# A minibinder for ribosomal protein uL22

The target is uL22, a protein of the large subunit of the bacterial ribosome.

Target sequence: MGKPKREKNYECVSEAKYRFAPMPARKARLVCDLIRGKSVKEALDLLKLTHKPSAAPAVMKVLKSARANAVQKKVNDPDSLIVSQVFVDGAFMLKRLRAAPMGRAVRVRKRFCHITIRLNHA

The site lies on the target's strands, where arginines and lysines are interspersed with hydrophobic side chains and backbone groups available for hydrogen bonding. The binder has 68 residues and meets the site with three helices.

Starting binder sequence: ERISFEEFKRRYREVNRELDRLDAEYLRGGVSEAEVERRERRLIARFKAAYERLKPGQEALVARHYEQ

Predicted structure:
Amino acid sequence: MGKPKREKNYECVSEAKYRFAPMPARKARLVCDLIRGKSVKEALDLLKLTHKPSAAPAVMKVLKSARANAVQKKVNDPDSLIVSQVFVDGAFMLKRLRAAPMGRAVRVRKRFCHITIRLNHA
Amino acid sequence: ERISFEEFKRRYREVNRELDRLDAEYLRGGVSEAEVERRERRLIARFKAAYERLKPGQEALVARHYEQ
Repeated sequence: MGKPKREKNYECVSEAKYRFAPMPARKARLVCDLIRGKSVKEALDLLKLTHKPSAAPAVMKVLKSARANAVQKKVNDPDSLIVSQVFVDGAFMLKRLRAAPMGRAVRVRKRFCHITIRLNHA
Repeated sequence: ERISFEEFKRRYREVNRELDRLDAEYLRGGVSEAEVERRERRLIARFKAAYERLKPGQEALVARHYEQ
């Protein structure tokens, strides 16, 4: 449990969440770990080059929302803000059936998570 | 209007039962893949609405059950 990662009352310039992202928390966390501590500019550039077709776009969406929230608060240079916290919480899982070979069905688990990004000054 | 964790669990089981019926209908050729996706989206949206009505502090309980 990292204190700045999950503090409820952590002060920050801006914050954004993507609730119910349709992916396992573990996959989202791998991408989130890449951007922790980087500037918004660096993080956006890194995410564009990351070959994770579901998690990278989701994390980028949250980061862009956090940046937009900073712009709305009239921050002078939002691209220089730092990703001070980024974390992922598990939400829920739904069980689905899919076709399998030989006329069988297999149960697949569709997992959901919540992604949070907080920005602060360096 | 908030709901309890017990009511959430009831709705969770209900959504899974409805998804099972939908998936079974698809597997026997009764609905198209596009129709399955449409009905799935509606069922999941209904369930997301229930999740948003959880009492404060109970999202952690749901998360712990998810990790099982």

Every structure and binding outcome here comes from prediction, and none from measurement. Each design makes one replacement in the reference, meaning the best binder so far, and is compared with it.

## Helix 1 along the target strand

The variant with histidine in place of Tyr12 is predicted to bind the target far better. Tyrosine hydrogen-bonds to the backbone of target Met93 and rests against Met93 and Leu94, whereas histidine keeps only the hydrogen bond. Elsewhere, binder Asn16 gains packing with target Lys95, binder Tyr66 gains a backbone hydrogen bond with target Arg111, and binder Asp23 loses its salt bridge to target Arg98. The smaller ring may let the binder settle more favorably. His12 is carried forward in the new reference.

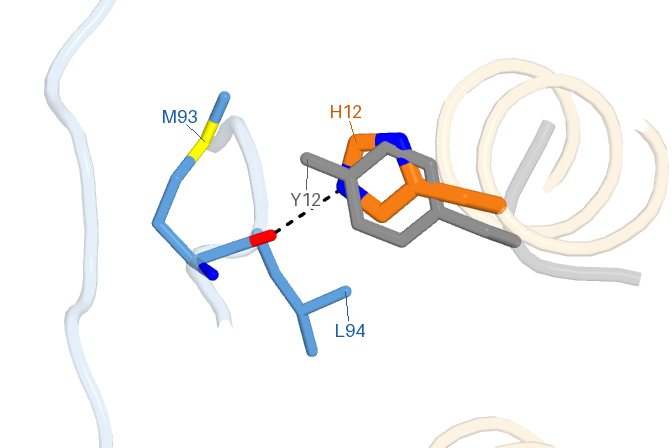
Histidine (orange) in place of Tyr12 (gray), with target Met93 and Leu94 in blue. Here and below, any dashes link polar atoms that lie close in one sampled model; only those that persist from model to model count as bonds in the text.

As far as predicted binding goes, lysine in place of Leu27 is highly detrimental. Leucine lies against target Ala99, while the lysine design cannot be placed on the target with confidence. A positive charge is plausibly a poor substitute for a hydrophobic contact on this arginine-rich strand. The reference keeps Leu27.

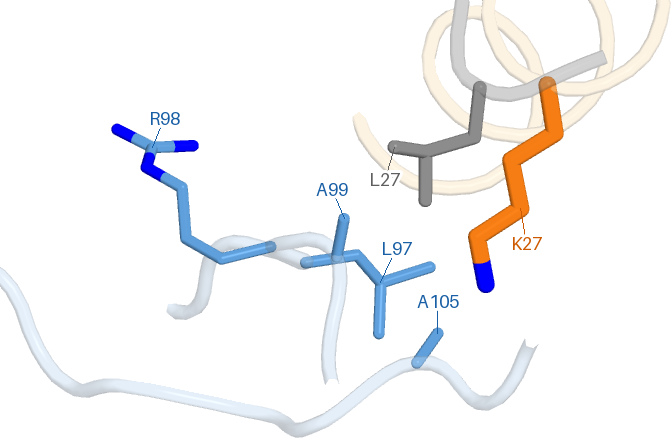
Lysine in place of Leu27, overlaid on the reference pose, with target Leu97, Arg98, Ala99 and Ala105.

## Charged side chains of helices 2 and 3

The computed outcome of isoleucine in place of Glu40 is a large loss of binding. In the reference, this helix 2 glutamate lies along target Arg96 and forms salt bridges with both Arg96 and Lys110. Isoleucine cannot pair with either charge, which may account for the loss, although there is no reliable pose to examine. Glu40 stays.

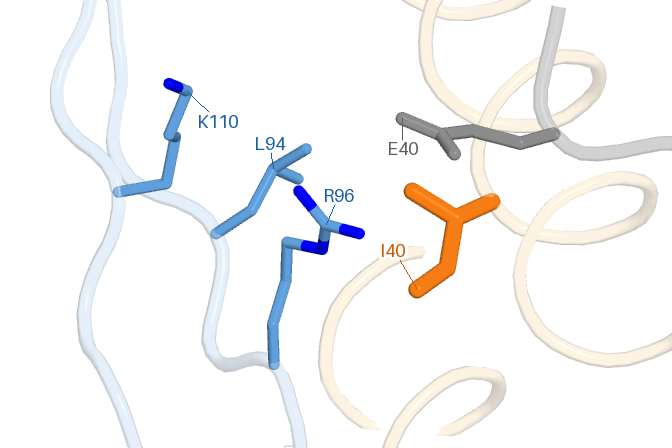
Isoleucine in place of Glu40, with target Leu94, Arg96 and Lys110.

Modelled binding with methionine in place of Lys48 is severely impaired. The lysine, on helix 2, leans on target Phe20, and the variant's position on the target is uncertain. Methionine ordinarily suits an aromatic neighbor, so the old contact does not explain the result. The replacement is dropped.

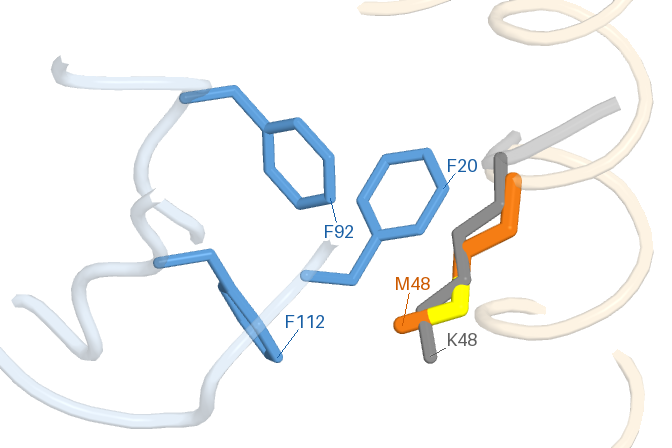
Methionine in place of Lys48, with target Phe20, Phe92 and Phe112.

With serine installed in place of Glu59, the design is expected to be an inferior binder. The glutamate reaches from helix 3 to form a salt bridge with target Arg19. Serine is short and uncharged and makes no lasting contact with the target, so the missing charge pair is the likely cost. The reference is unchanged.

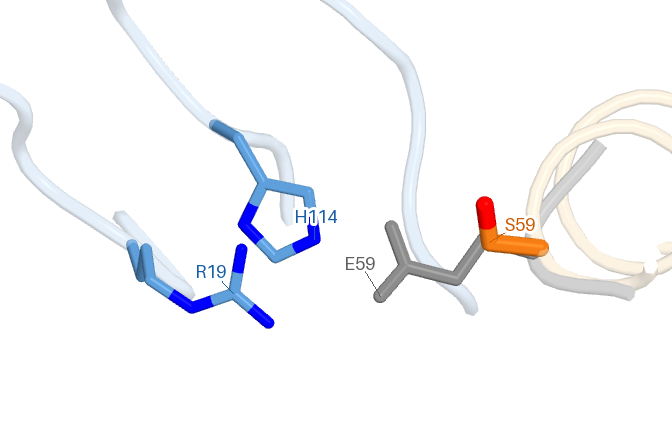
Serine in place of Glu59, with target Arg19 and His114.

The next design has tryptophan in place of Glu40, and the predicted outcome is a steep decline in binding. Tryptophan lies against target Arg96 and Lys110 but forms neither of the glutamate's salt bridges. Binder Leu19 also loses its contact with target Arg96, and binder Glu59 its bridge to target Arg19. In this reference, bulk appears unable to stand in for the negative charge, and Glu40 is retained.

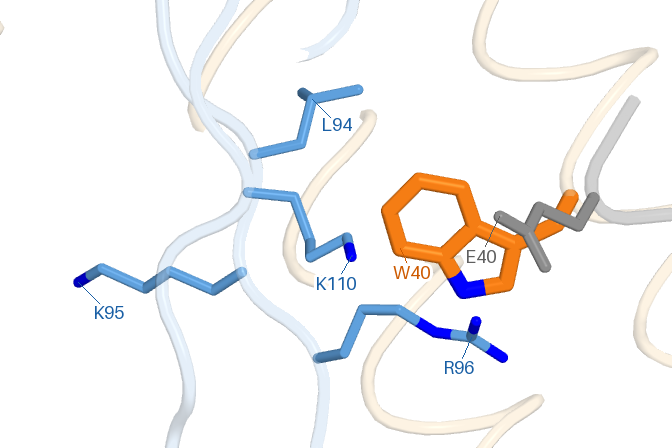
Tryptophan in place of Glu40, with target Leu94, Lys95, Arg96 and Lys110.

## Around target Leu97

The variant with tyrosine in place of Leu27 is predicted to bind far worse. It yields no trustworthy pose, so what becomes of the leucine's contact with target Ala99 is unknown. Taken with the lysine design, this suggests that the spot suits a compact hydrophobic side chain better than a longer one with a polar tip. Leu27 remains.

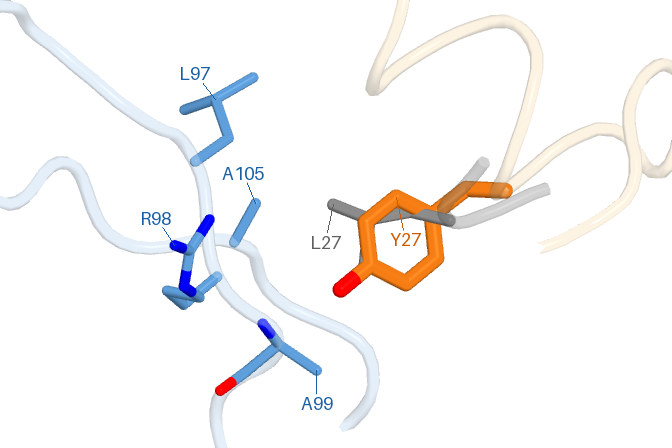
Tyrosine in place of Leu27, overlaid on the reference pose, with target Leu97, Arg98, Ala99 and Ala105.

For computed binding, tryptophan in place of Asp20 is roughly neutral. The aspartate, on helix 1, forms a salt bridge with target Arg107, while tryptophan rests against both that arginine and target Leu97. The broad ring may recover in packing about what is lost in charge pairing. The reference keeps Asp20.

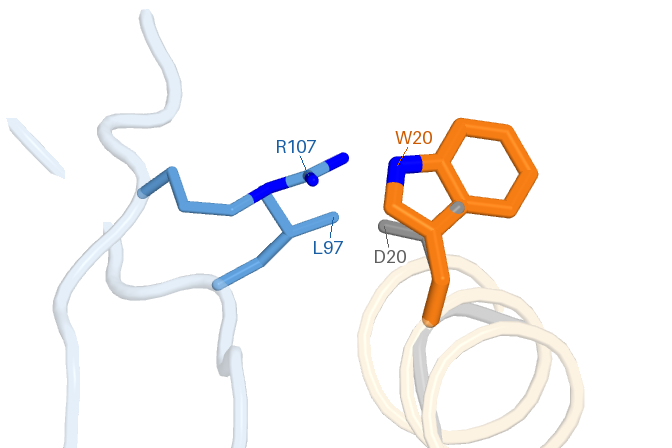
Tryptophan in place of Asp20, with target Leu97 and Arg107.

## The stretch from target Phe92 to Lys95

The predicted outcome of leucine in place of His12 is a large loss of binding. Histidine hydrogen-bonds to the backbone of target Met93, whereas leucine only grazes target Phe92, Met93 and Leu94. Both tyrosine and histidine can make this bond and a leucine side chain cannot, which points to a need for a polar group here. His12 stays.

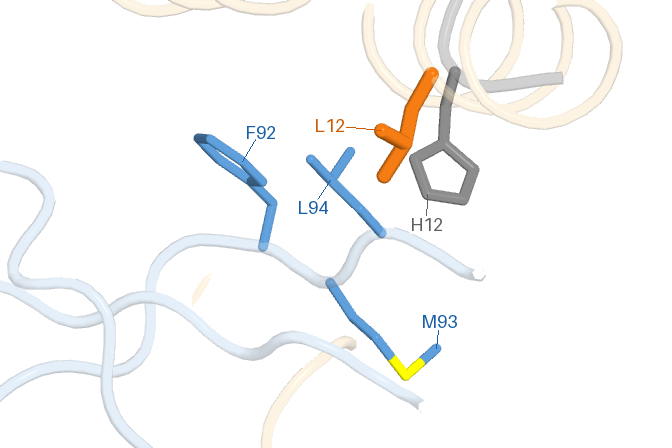
Leucine in place of His12, with target Phe92, Met93 and Leu94.

Binding with valine in place of Tyr66 is expected to be impaired. At this helix 3 position, valine keeps the contact with target Phe92 and the backbone hydrogen bond with target Arg111, but no longer reaches target Met93. Binder Lys48 gains contact with target Phe92, while binder Glu40 loses its bridge to target Lys110 and binder Phe47 its contact with target Leu94. The tyrosine's longer reach probably helps, and it is retained.

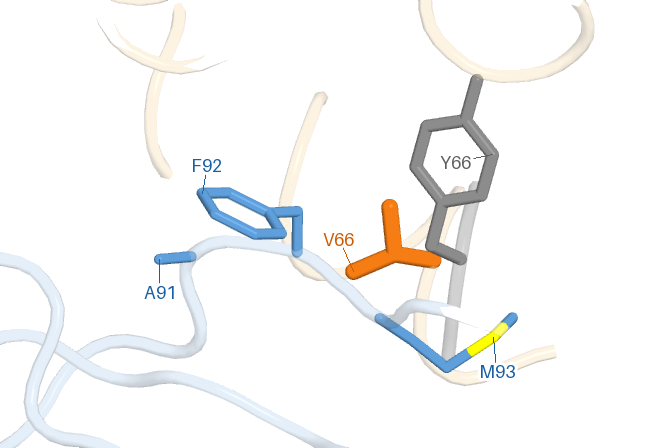
Valine in place of Tyr66, with target Ala91, Phe92 and Met93.

With aspartate installed in place of Asn16, the design is modelled as an inferior binder. Both residues hydrogen-bond from helix 1 to the backbone of target Lys95, but only asparagine also nestles against that lysine. A neutral amide, which can both donate and accept hydrogen bonds, may suit the backbone better than a carboxylate does, even on a positively charged target. The replacement is not kept.

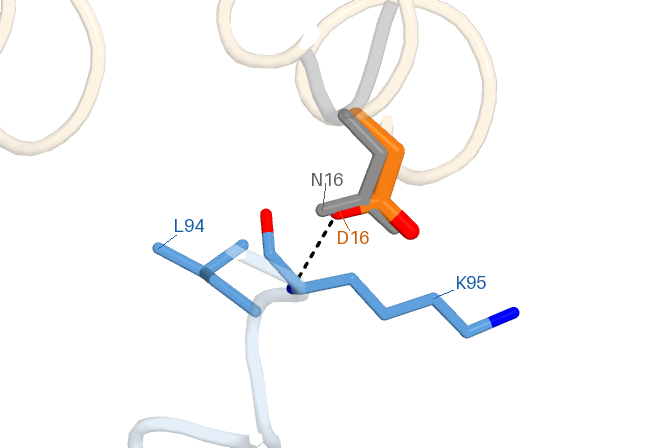
Aspartate in place of Asn16, with target Leu94 and Lys95.

Another design has aspartate in place of Leu19, and predicted binding declines sharply. The leucine, on helix 1, sits against target Leu94 and Arg96, and no dependable pose emerges for the variant. Removing a hydrophobic contact and partly burying a charge probably costs more than any attraction to the arginine returns. Leu19 remains.

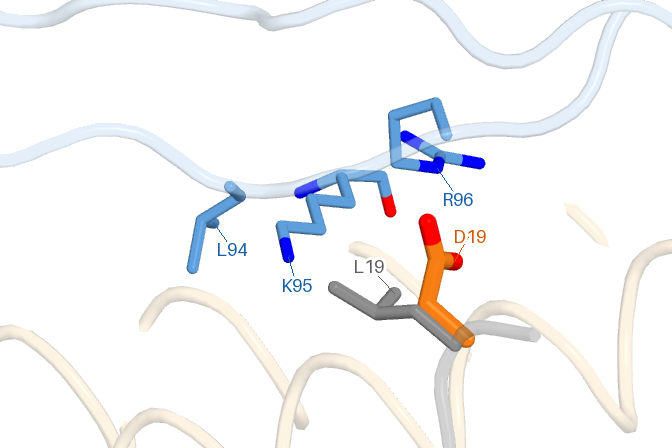
Aspartate in place of Leu19, overlaid on the reference pose, with target Leu94, Lys95 and Arg96.

The variant with alanine in place of Phe47 is predicted to bind better. The phenylalanine, on helix 2, touches target Phe92 and Leu94, and alanine touches only Phe92. Binder Phe8 now meets target Phe92 too, although binder Asn16 loses its packing with target Lys95 and binder Glu59 its bridge to target Arg19. Removing the ring may let the helices fit around target Phe92 more comfortably, but the contacts alone do not settle the cause. This design, with His12 and Ala47, becomes the reference.

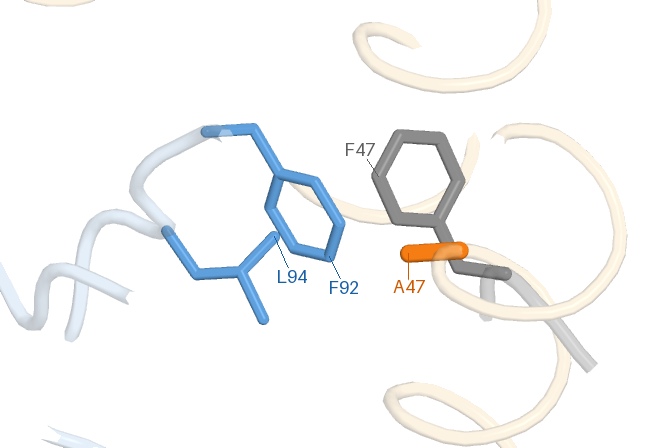
Alanine in place of Phe47, with target Phe92 and Leu94.

As far as modelled binding goes, glutamine in place of Asn16 is beneficial. Glutamine keeps the hydrogen bond to the backbone of target Lys95 and restores the packing against it that was lost when Ala47 came in. Its extra methylene presumably adds reach while preserving the neutral amide. Gln16 joins His12 and Ala47 in the reference.

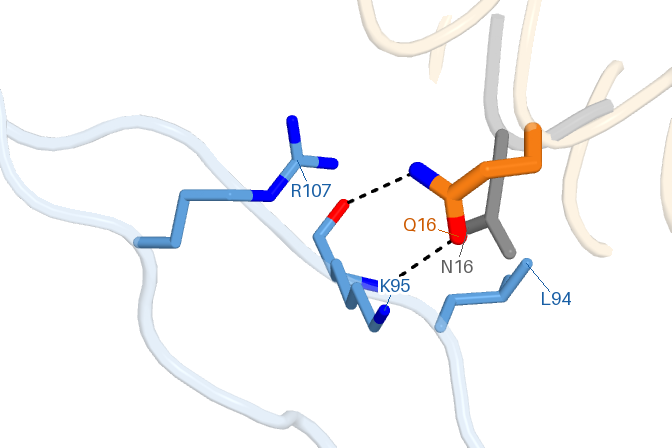
Glutamine in place of Asn16, with target Leu94, Lys95 and Arg107.

## Beside target Arg96 and Leu97

The computed outcome of serine in place of Ala24 is no real change in binding. The alanine, on helix 1, has no consistent contact with the target, and serine merely brushes target Leu97. The position seems too peripheral for so small a change to matter, and Ala24 stays.

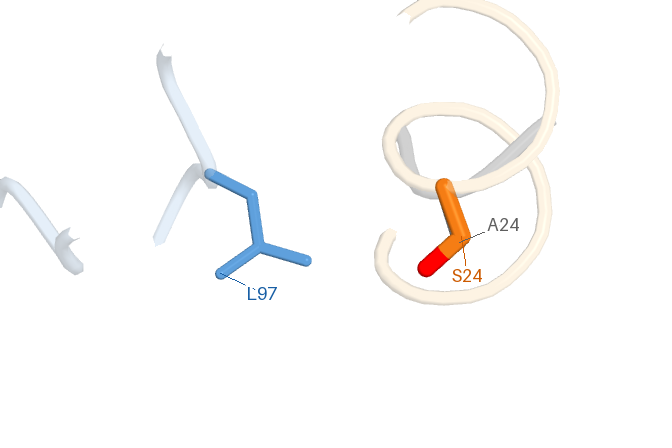
Serine in place of Ala24, with target Leu97.

With isoleucine in place of Glu40, this time in the current reference, predicted binding is about preserved. Isoleucine gives up the salt bridge to target Arg96 but still lies against that residue, and binder Asp23 gains packing there too. The same replacement is very costly in the earlier reference, where Glu40 also pairs with target Lys110. With that second bridge already absent, there may be less to lose. The reference keeps Glu40.

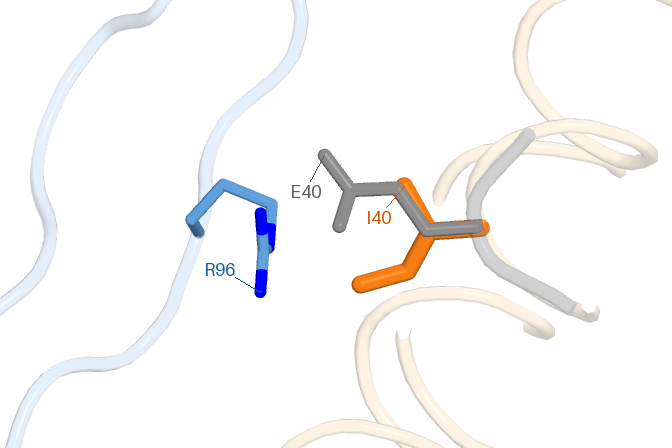
Isoleucine in place of Glu40, with target Arg96.

## The whole interface

The best design overall has histidine in place of Tyr12, glutamine in place of Asn16 and alanine in place of Phe47. It is predicted to bind far better than the starting binder, and its interface is modelled with confidence.

Final binder sequence: ERISFEEFKRRHREVQRELDRLDAEYLRGGVSEAEVERRERRLIARAKAAYERLKPGQEALVARHYEQ

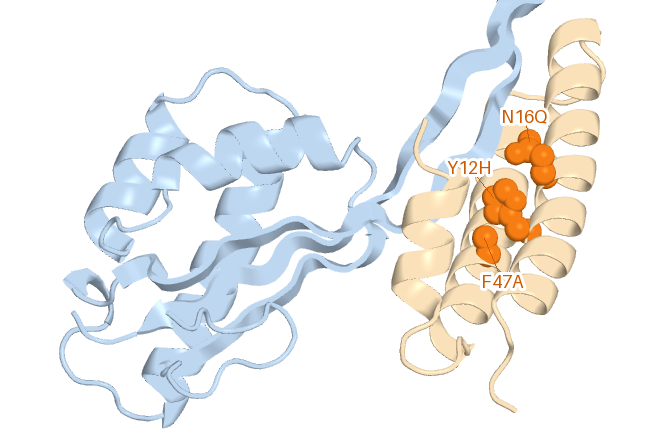
The final complex, with the target in pale blue, the binder in pale orange and the side chains that differ from the start as orange spheres.

On helix 1, the predictions favor polar side chains that hydrogen-bond to the target's backbone: histidine at 12 for target Met93, and a neutral amide at 16, preferably glutamine, for target Lys95. They also favor leucine at 19, against target Leu94 and Arg96, and at 27, against target Leu97 and Ala99. Position 20 accepts aspartate or tryptophan, and position 24 alanine or serine.

On helices 2 and 3, they favor a small side chain at 47 and tyrosine at 66 around target Phe92, with lysine at 48 beside target Phe20. Glutamate is the safest choice at 40, though its value depends on the rest of the binder. Glutamate is also preferred to serine at 59 where it pairs with target Arg19, a bridge the final design lacks. Binder Asp23, Tyr51 and Glu52 contribute further packing and polar contacts, but no replacement tests them.

The predictions argue against a charge at 19 or 27, tyrosine at 27, aspartate at 16, methionine at 48, valine at 66, and a side chain at 12 that cannot hydrogen-bond. Despite the site's positive charge, they favor acids only at selected positions facing its basic side chains, with well-fitted packing and backbone hydrogen bonds in between.